Client: The target is a BRO-N domain-containing protein from Staphylococcus: MIKQIFNDKEIRFIEKEDEYWAVAGDVAKVLGYSHTPHMTRLLDESEKAVHNVVTVKGKQNAVIILEIGIYEAIWNSRRDEAQEF

The starting minibinder is: SEEELEEEVDRTVDKVENMSDEELDALLKRLGVSRRKRRRIAWAKRMIRAGLFSPAITALAITAFRLLVTRRLARLQ

The predicted pose of the binder on its target:
């Protein structure tokens, strides 16, 4: 598990089946979503999965998204601004 | 080798800043990226160049691109 910090927000990246994935909740926080499913519901099913992530509290299931799906999430988070370009 | 892959990744990522939209599309097509995702990536590059992303979103986009390039170049061996 790879951890990256973006302006005091941590994103956990996971290598799974020869792909890089990010923990969806971490991405949602960076993008400003108040509720992670609002971000993930807009992504293709092939770009998301459930992964068991080890935390200080123990093992927890978390939604993960493919690194390529991060670009779709960014686009969707800024949809009105994207239409101006 | 892993060192050779990392060097190629670094070189590729460094070149993207100066690529035309056509050059970026050709690279992403060679890496197997779908048309919709290629459009999203090209858009993100334009937003970064225009200074319209926050630092956190800029860093996220760059990190995601580096990870994409790393994995996809490894597949082309």
């Amino acid at each position: 598990m790879i951890k990256q910090i973006f302006n005091d927000k941590e994103i956990r990246f996971i290598e799974k089946e020869d792909e890089y994935w990010a923990v969806a909740g971490d991405v949602a926080k960076v993008l400003g979503y108040s509720h992670t499913p609002h971000m993930t519901r807009l992504l293709d099913e092939s770009e998301k999965a459930v992964h068991n992530v080890v935390t200080v509290k123990g093992k927890q299931n978390a939604v993960i998204i493919l690194e390529i799906g991060i670009y779709e999430a960014i686009w969707n988070s800024r949809r009105d601004e994207a239409q101006e370009f | 080798s892993e060192e050779e892959l990392e060097e190629e990744v670094d070189r590729t990522v460094d070149k993207v800043e100066n690529m035309s939209d056509e050059e970026l599309d050709a690279l992403l097509k060679r890496l197997g990226v779908s048309r919709r995702k290629r459009r999203r990536i090209a858009w993100a590059k334009r937003m970064i160049r225009a200074g319209l992303f926050s630092p956190a979103i800029t860093a996220l986009a760059i990190t995601a691109f580096r990870l994409l390039v790393t994995r996809r170049l490894a597949r082309l061996q």

Consultant: All structures and binding effects here are predictions, not measurements, and may be mistaken.

Client: The first trial changes binder Lys37 to Arg and Trp43 to Leu. The lysine forms salt bridges with target Glu47 and Glu72; the tryptophan lies against target Ile74, Trp75, Arg78 and Ala82.

Consultant: This pair is expected to hurt. Arg37 switches to target Glu19 and Glu67, while Leu43 reaches only Trp75. Losing the ring's broad coverage may be the cost, though neither change is isolated.

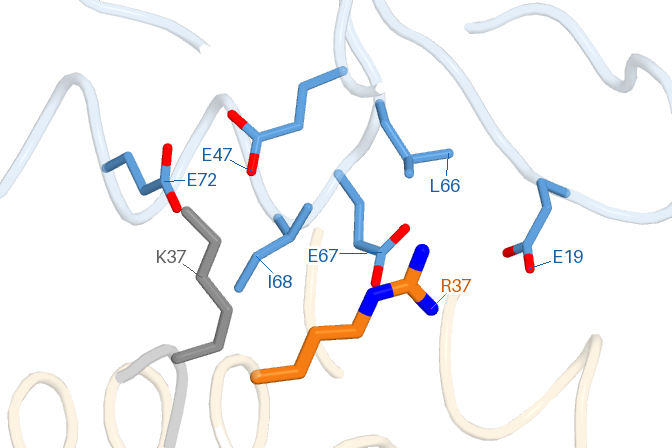
Binder Lys37 (gray) to Arg (orange), with target residues including Glu19, Glu47, Glu67 and Glu72 (blue). Throughout, dashed lines are the polar contacts of just the one model drawn; the description keeps to bonds found in a majority of the models.

Client: What about Ala56 to Thr with Phe65 to His? The alanine touches target Phe6, and the phenylalanine's backbone hydrogen-bonds to target Tyr71.

Consultant: The result is inferior by the score. Thr56 adds target Asn7 and His65 another bond to Tyr71, but binder Lys37 loses its bridge to Glu72 and binder Arg40 leaves Tyr71. Those losses may outweigh the gains.

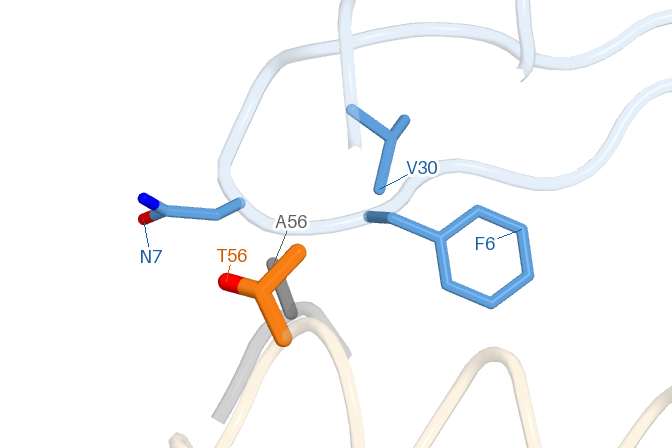
Binder Ala56 to Thr, near target Phe6, Asn7 and Val30.

Client: And Ala59 to Ile with Ala64 to Met? The first alanine meets target Phe6, the second Ile70 and Tyr71.

Consultant: They are expected to hurt badly. Ile59 keeps its contact, and Met64 extends to target Phe13 and Glu67, while binder Thr63 loses Phe13. Either replacement might disturb how the helix sits.

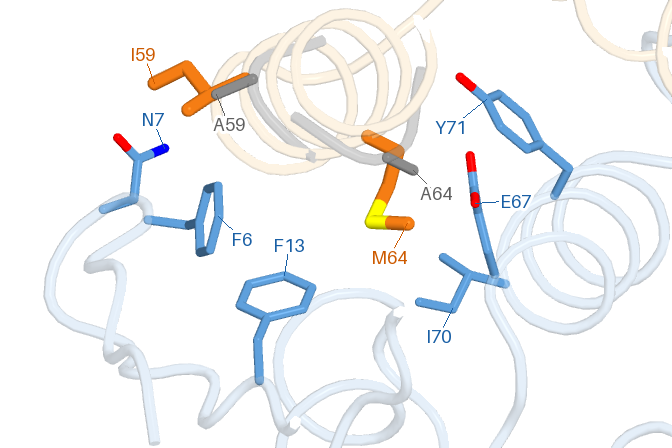
Binder Ala59 to Ile and Ala64 to Met, near target Phe6, Phe13, Ile70 and Tyr71.

Client: How does Lys37 to Phe fare alone? Besides its salt bridges, the lysine rests on target Ile68.

Consultant: It comes out about level. The ring keeps Ile68 without the bridges, suggesting they are dispensable, although binder Arg36 may compensate by pairing with target Glu47. The starting design remains the running best.

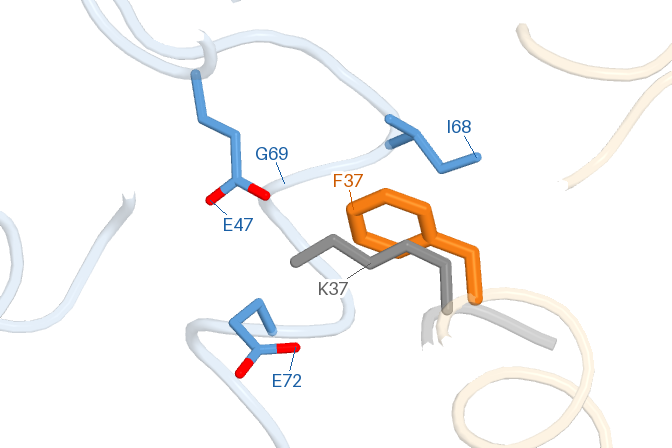
Binder Lys37 to Phe, near target Glu47, Ile68 and Glu72.

Client: Next is Lys37 to His with Leu52 to Arg. That loop leucine touches target Phe85, and its backbone bonds to target Arg78.

Consultant: Together they are expected to help, and both enter the running best. His37 hydrogen-bonds to target Glu47 and keeps Ile68; Arg52 retains only the backbone bond. Histidine may suit this partly acidic, partly greasy spot, but either change could be responsible.

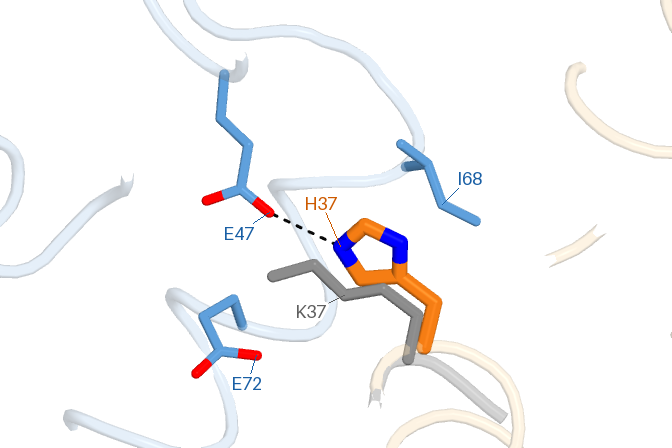
Binder Lys37 to His, near target Glu47, Ile68 and Glu72.

Client: What of Trp43 to Phe? The tryptophan now contacts target Ile74, Trp75 and Arg78.

Consultant: Phenylalanine is superior by the score and is carried forward. It gives up Ile74 but covers target Trp75, Arg78, Glu81, Ala82 and Phe85. The smaller, nonpolar ring apparently fits this patch better.

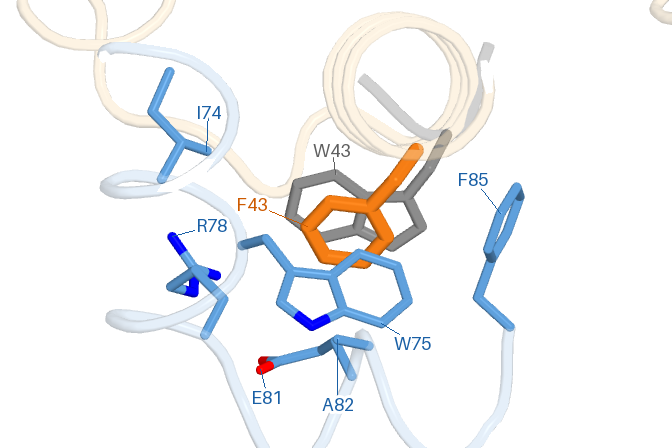
Binder Trp43 to Phe, near target Trp75, Arg78, Glu81, Ala82 and Phe85.

Client: Then comes Phe43 to Tyr on that patch, with Ala44 to Leu, where alanine sits against target Tyr71.

Consultant: That design is far inferior by the score. Tyr43 holds only target Trp75, and Leu44 adds Ile74, while binder Arg40 and Ala61 lose Tyr71. The added hydroxyl or the leucine's bulk may spoil a close fit.

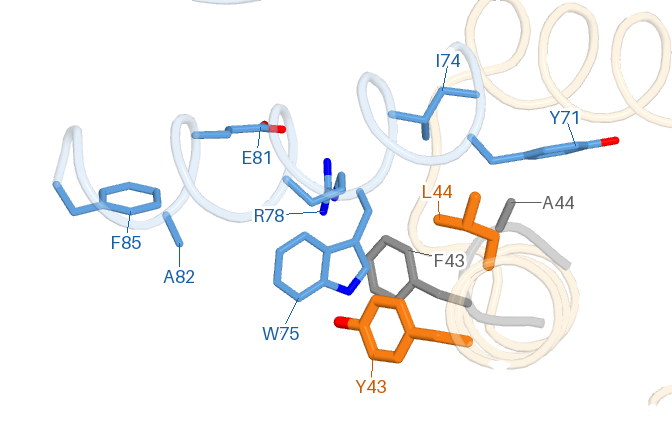
Binder Phe43 to Tyr and Ala44 to Leu, near target Tyr71, Ile74 and Trp75.

Client: How about Ile57 to Thr and Ala64 to Gln? The old residues touch target Leu31 and Tyr71, respectively.

Consultant: Little difference is expected, so neither is kept. Thr57 retains Leu31 and bonds to the backbone of target Val30; Gln64 adds target Phe13 and Ile70. A longer side chain thus seems tolerable at 64, at least in this pairing.

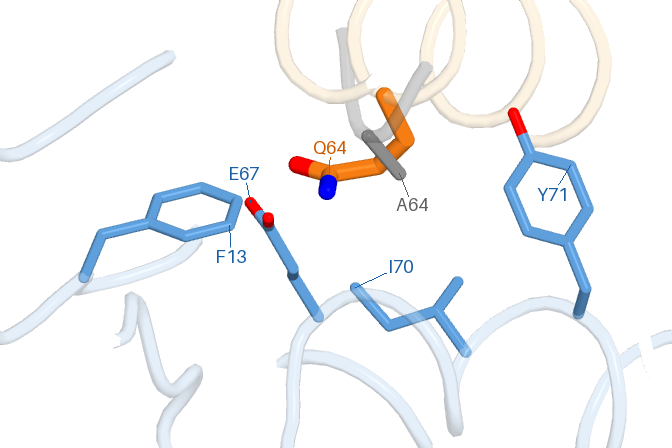
Binder Ala64 to Gln, near target Phe13, Ile70 and Tyr71.

Client: And Ile41 to Leu? The isoleucine leans on target Tyr71.

Consultant: It roughly ties with the running best, which stands. Leucine meets the same ring, probably offering an equivalent hydrophobic surface.

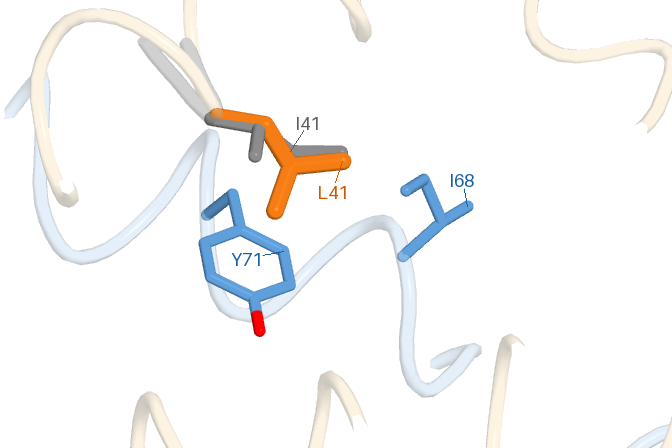
Binder Ile41 to Leu, near target Ile68 and Tyr71.

Client: This trial pairs Phe53 to Leu with Leu60 to Asn. The loop phenylalanine touches target Ile74 and Arg78; the leucine nestles among target Ile11, Val30 and Ile70.

Consultant: It is expected to hurt greatly. The binder shifts on the target, with Leu53 now against Trp75, and Asn60 touching Phe6 and Ile74 and bonding to Asn7. A polar amide probably suits the greasy site poorly, though the lost ring may also matter.

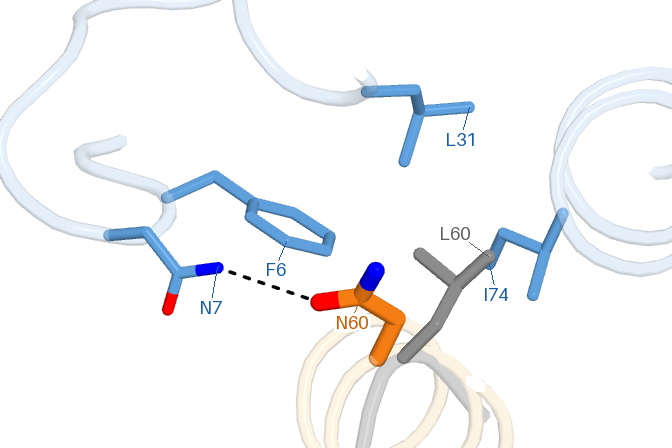
Binder Leu60 to Asn, with the old binder laid onto the new pose, near target Phe6, Asn7, Leu31 and Ile74.

Client: What about Leu60 to Ile in that same site, with Ala42 to Glu? The alanine only grazes target Phe85.

Consultant: The score is essentially unchanged, and neither is adopted. Ile60 contacts target Phe6, Ile11 and Ile70, plausibly preserving the hydrophobic packing, while Glu42 stays at the fringe.

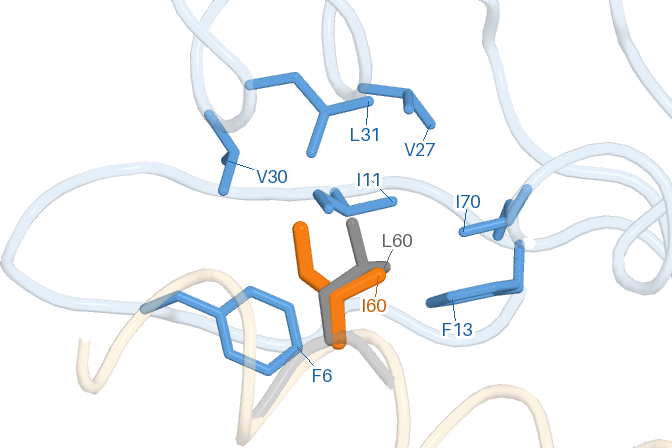
Binder Leu60 to Ile, near target Phe6, Ile11, Val30 and Ile70.

Client: And Arg39 to Lys with Ala64 to Glu? The arginine rests on target Phe85, the alanine on Tyr71.

Consultant: By the score, this is markedly inferior. Lys39 hardly reaches the target. Glu64 packs much as glutamine does but brings a negative charge near target Glu67. Repulsion is a likely cause, perhaps alongside the lost arginine contact.

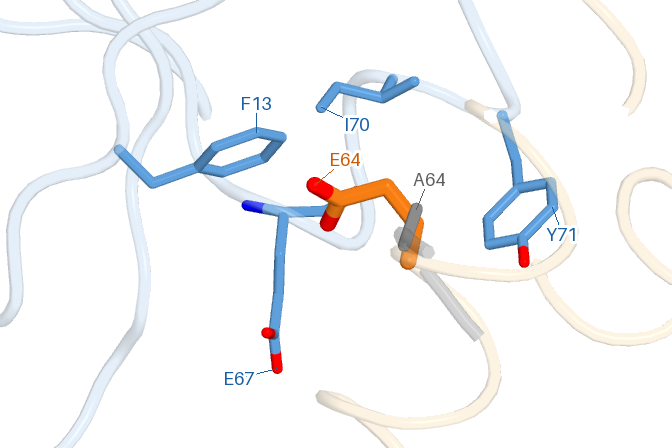
Binder Ala64 to Glu, near target Phe13, Glu67, Ile70 and Tyr71.

Client: Now take Phe43 to Lys and Phe53 to Val. The first ring covers the target patch from Trp75 to Phe85; the second meets Ile74 and Arg78.

Consultant: These are expected to hurt severely. Lys43 keeps only Trp75, and Val53 only Arg78. Removing both rings probably strips away too much nonpolar packing.

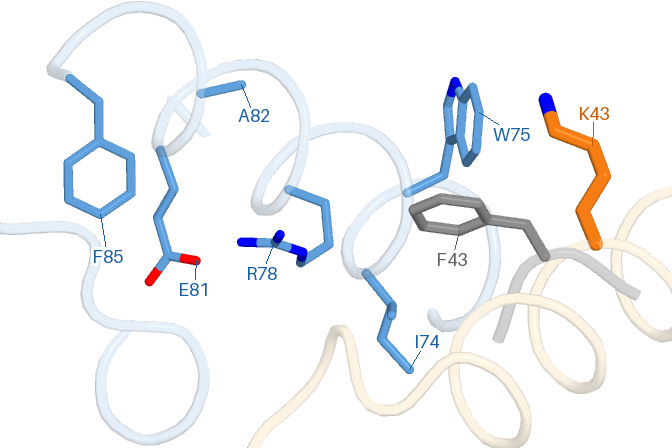
Binder Phe43 to Lys, near target Trp75, Arg78 and Phe85.

Client: What happens with Lys45 to Phe and Thr58 to Ser? Neither old residue has a consistent target contact.

Consultant: The pair is superior by the score and joins the running best. Phe45 merely brushes target Tyr71, Ser58 has no lasting contact, and binder Ala42 settles against target Phe85. These contacts do not clearly explain the gain.

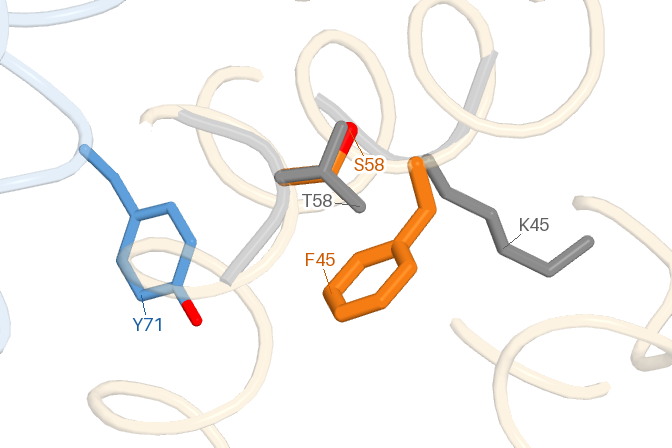
Binder Lys45 to Phe and Thr58 to Ser, with target Tyr71.

Client: How does Leu67 to Ile do? The leucine lies against target Phe13 and Tyr20.

Consultant: It is expected to be neutral and is left out. Ile67 keeps both rings and adds target Glu67, while binder Arg71 loses salt bridges to target Glu15 and Asp18. Gains and losses may cancel.

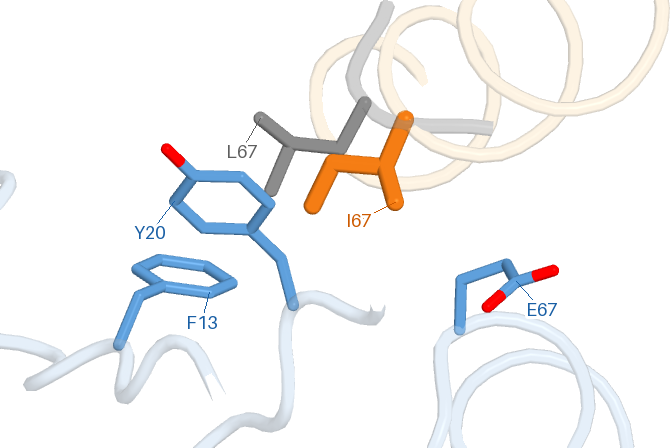
Binder Leu67 to Ile, near target Phe13, Tyr20 and Glu67.

Client: And Phe43 to Ala with Ala59 to Ile? The ring still spans its patch around target Trp75, and the alanine touches target Phe6.

Consultant: This combination is inferior by the score. Ala43 reaches only Trp75, Ile59 stays on Phe6, and binder Arg39, Ala42 and Arg46 lose target Phe85. The missing ring is a plausible cause, but Ile59 also appears in an earlier losing pair.

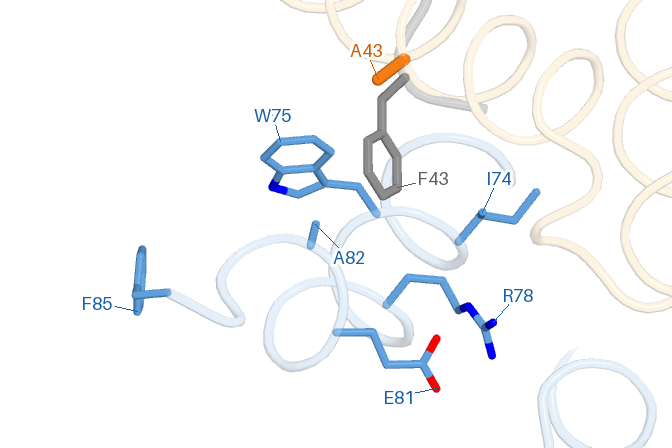
Binder Phe43 to Ala, near target Trp75, Ala82 and Phe85.

Client: What about Ala56 to Ser, where alanine touches target Phe6?

Consultant: The two score about alike, so alanine stays. Serine keeps that contact, and its hydroxyl seems to add little.

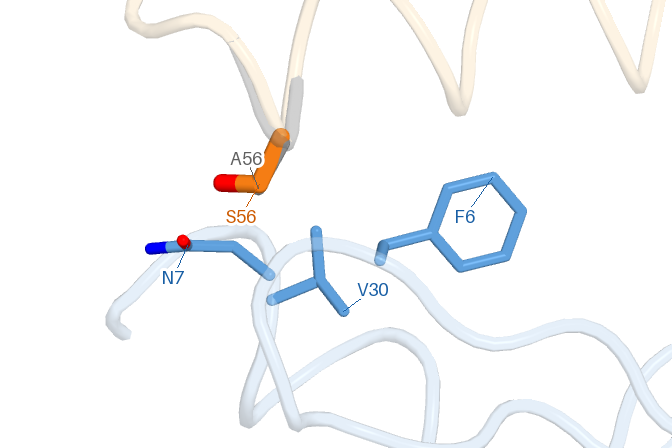
Binder Ala56 to Ser, near target Phe6, Asn7 and Val30.

Client: Which design is best overall?

Consultant: The one combining Lys37 to His, Trp43 to Phe, Lys45 to Phe, Leu52 to Arg and Thr58 to Ser. It is far superior to the start by the score, with a confidently predicted interface. Its sequence is: SEEELEEEVDRTVDKVENMSDEELDALLKRLGVSRRHRRRIAFAFRMIRAGRFSPAISALAITAFRLLVTRRLARLQ

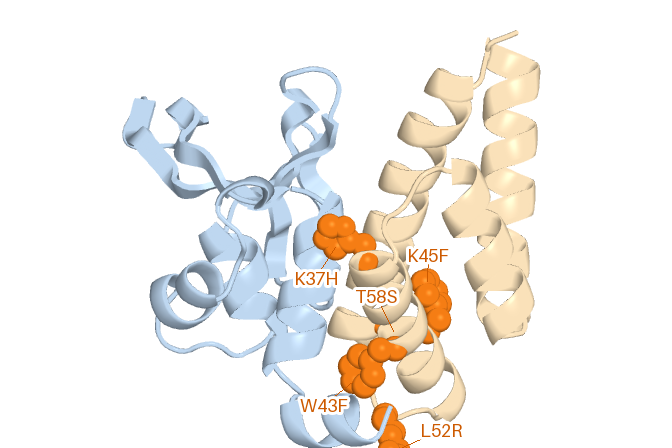
The final complex, with the target pale blue, the binder pale orange and side chains differing from the start as orange spheres.

Client: So what does this target want from a binder?

Consultant: The predictions favor two helices covering its nonpolar surface. On one, binder Phe43 spans the target patch from Trp75 to Phe85, the only gain traced to a single change, while binder Arg40, Ile41 and Ala44 gather on target Tyr71. On the other, leucine or isoleucine suits both position 60, against target Ile11 and Ile70, and position 67, against target Phe13 and Tyr20. Binder arginines 36, 40, 71 and 75 pair with target acids, though no trial tests them. Binder His37 with Arg52, and Phe45 with Ser58, are favored as pairs.

Judging from paired changes, the predictions also favor keeping the binder's Phe53 and small residues at 44 and 59. They argue against asparagine at 60, methionine or glutamate at 64, and any side chain at 43 that reaches only target Trp75.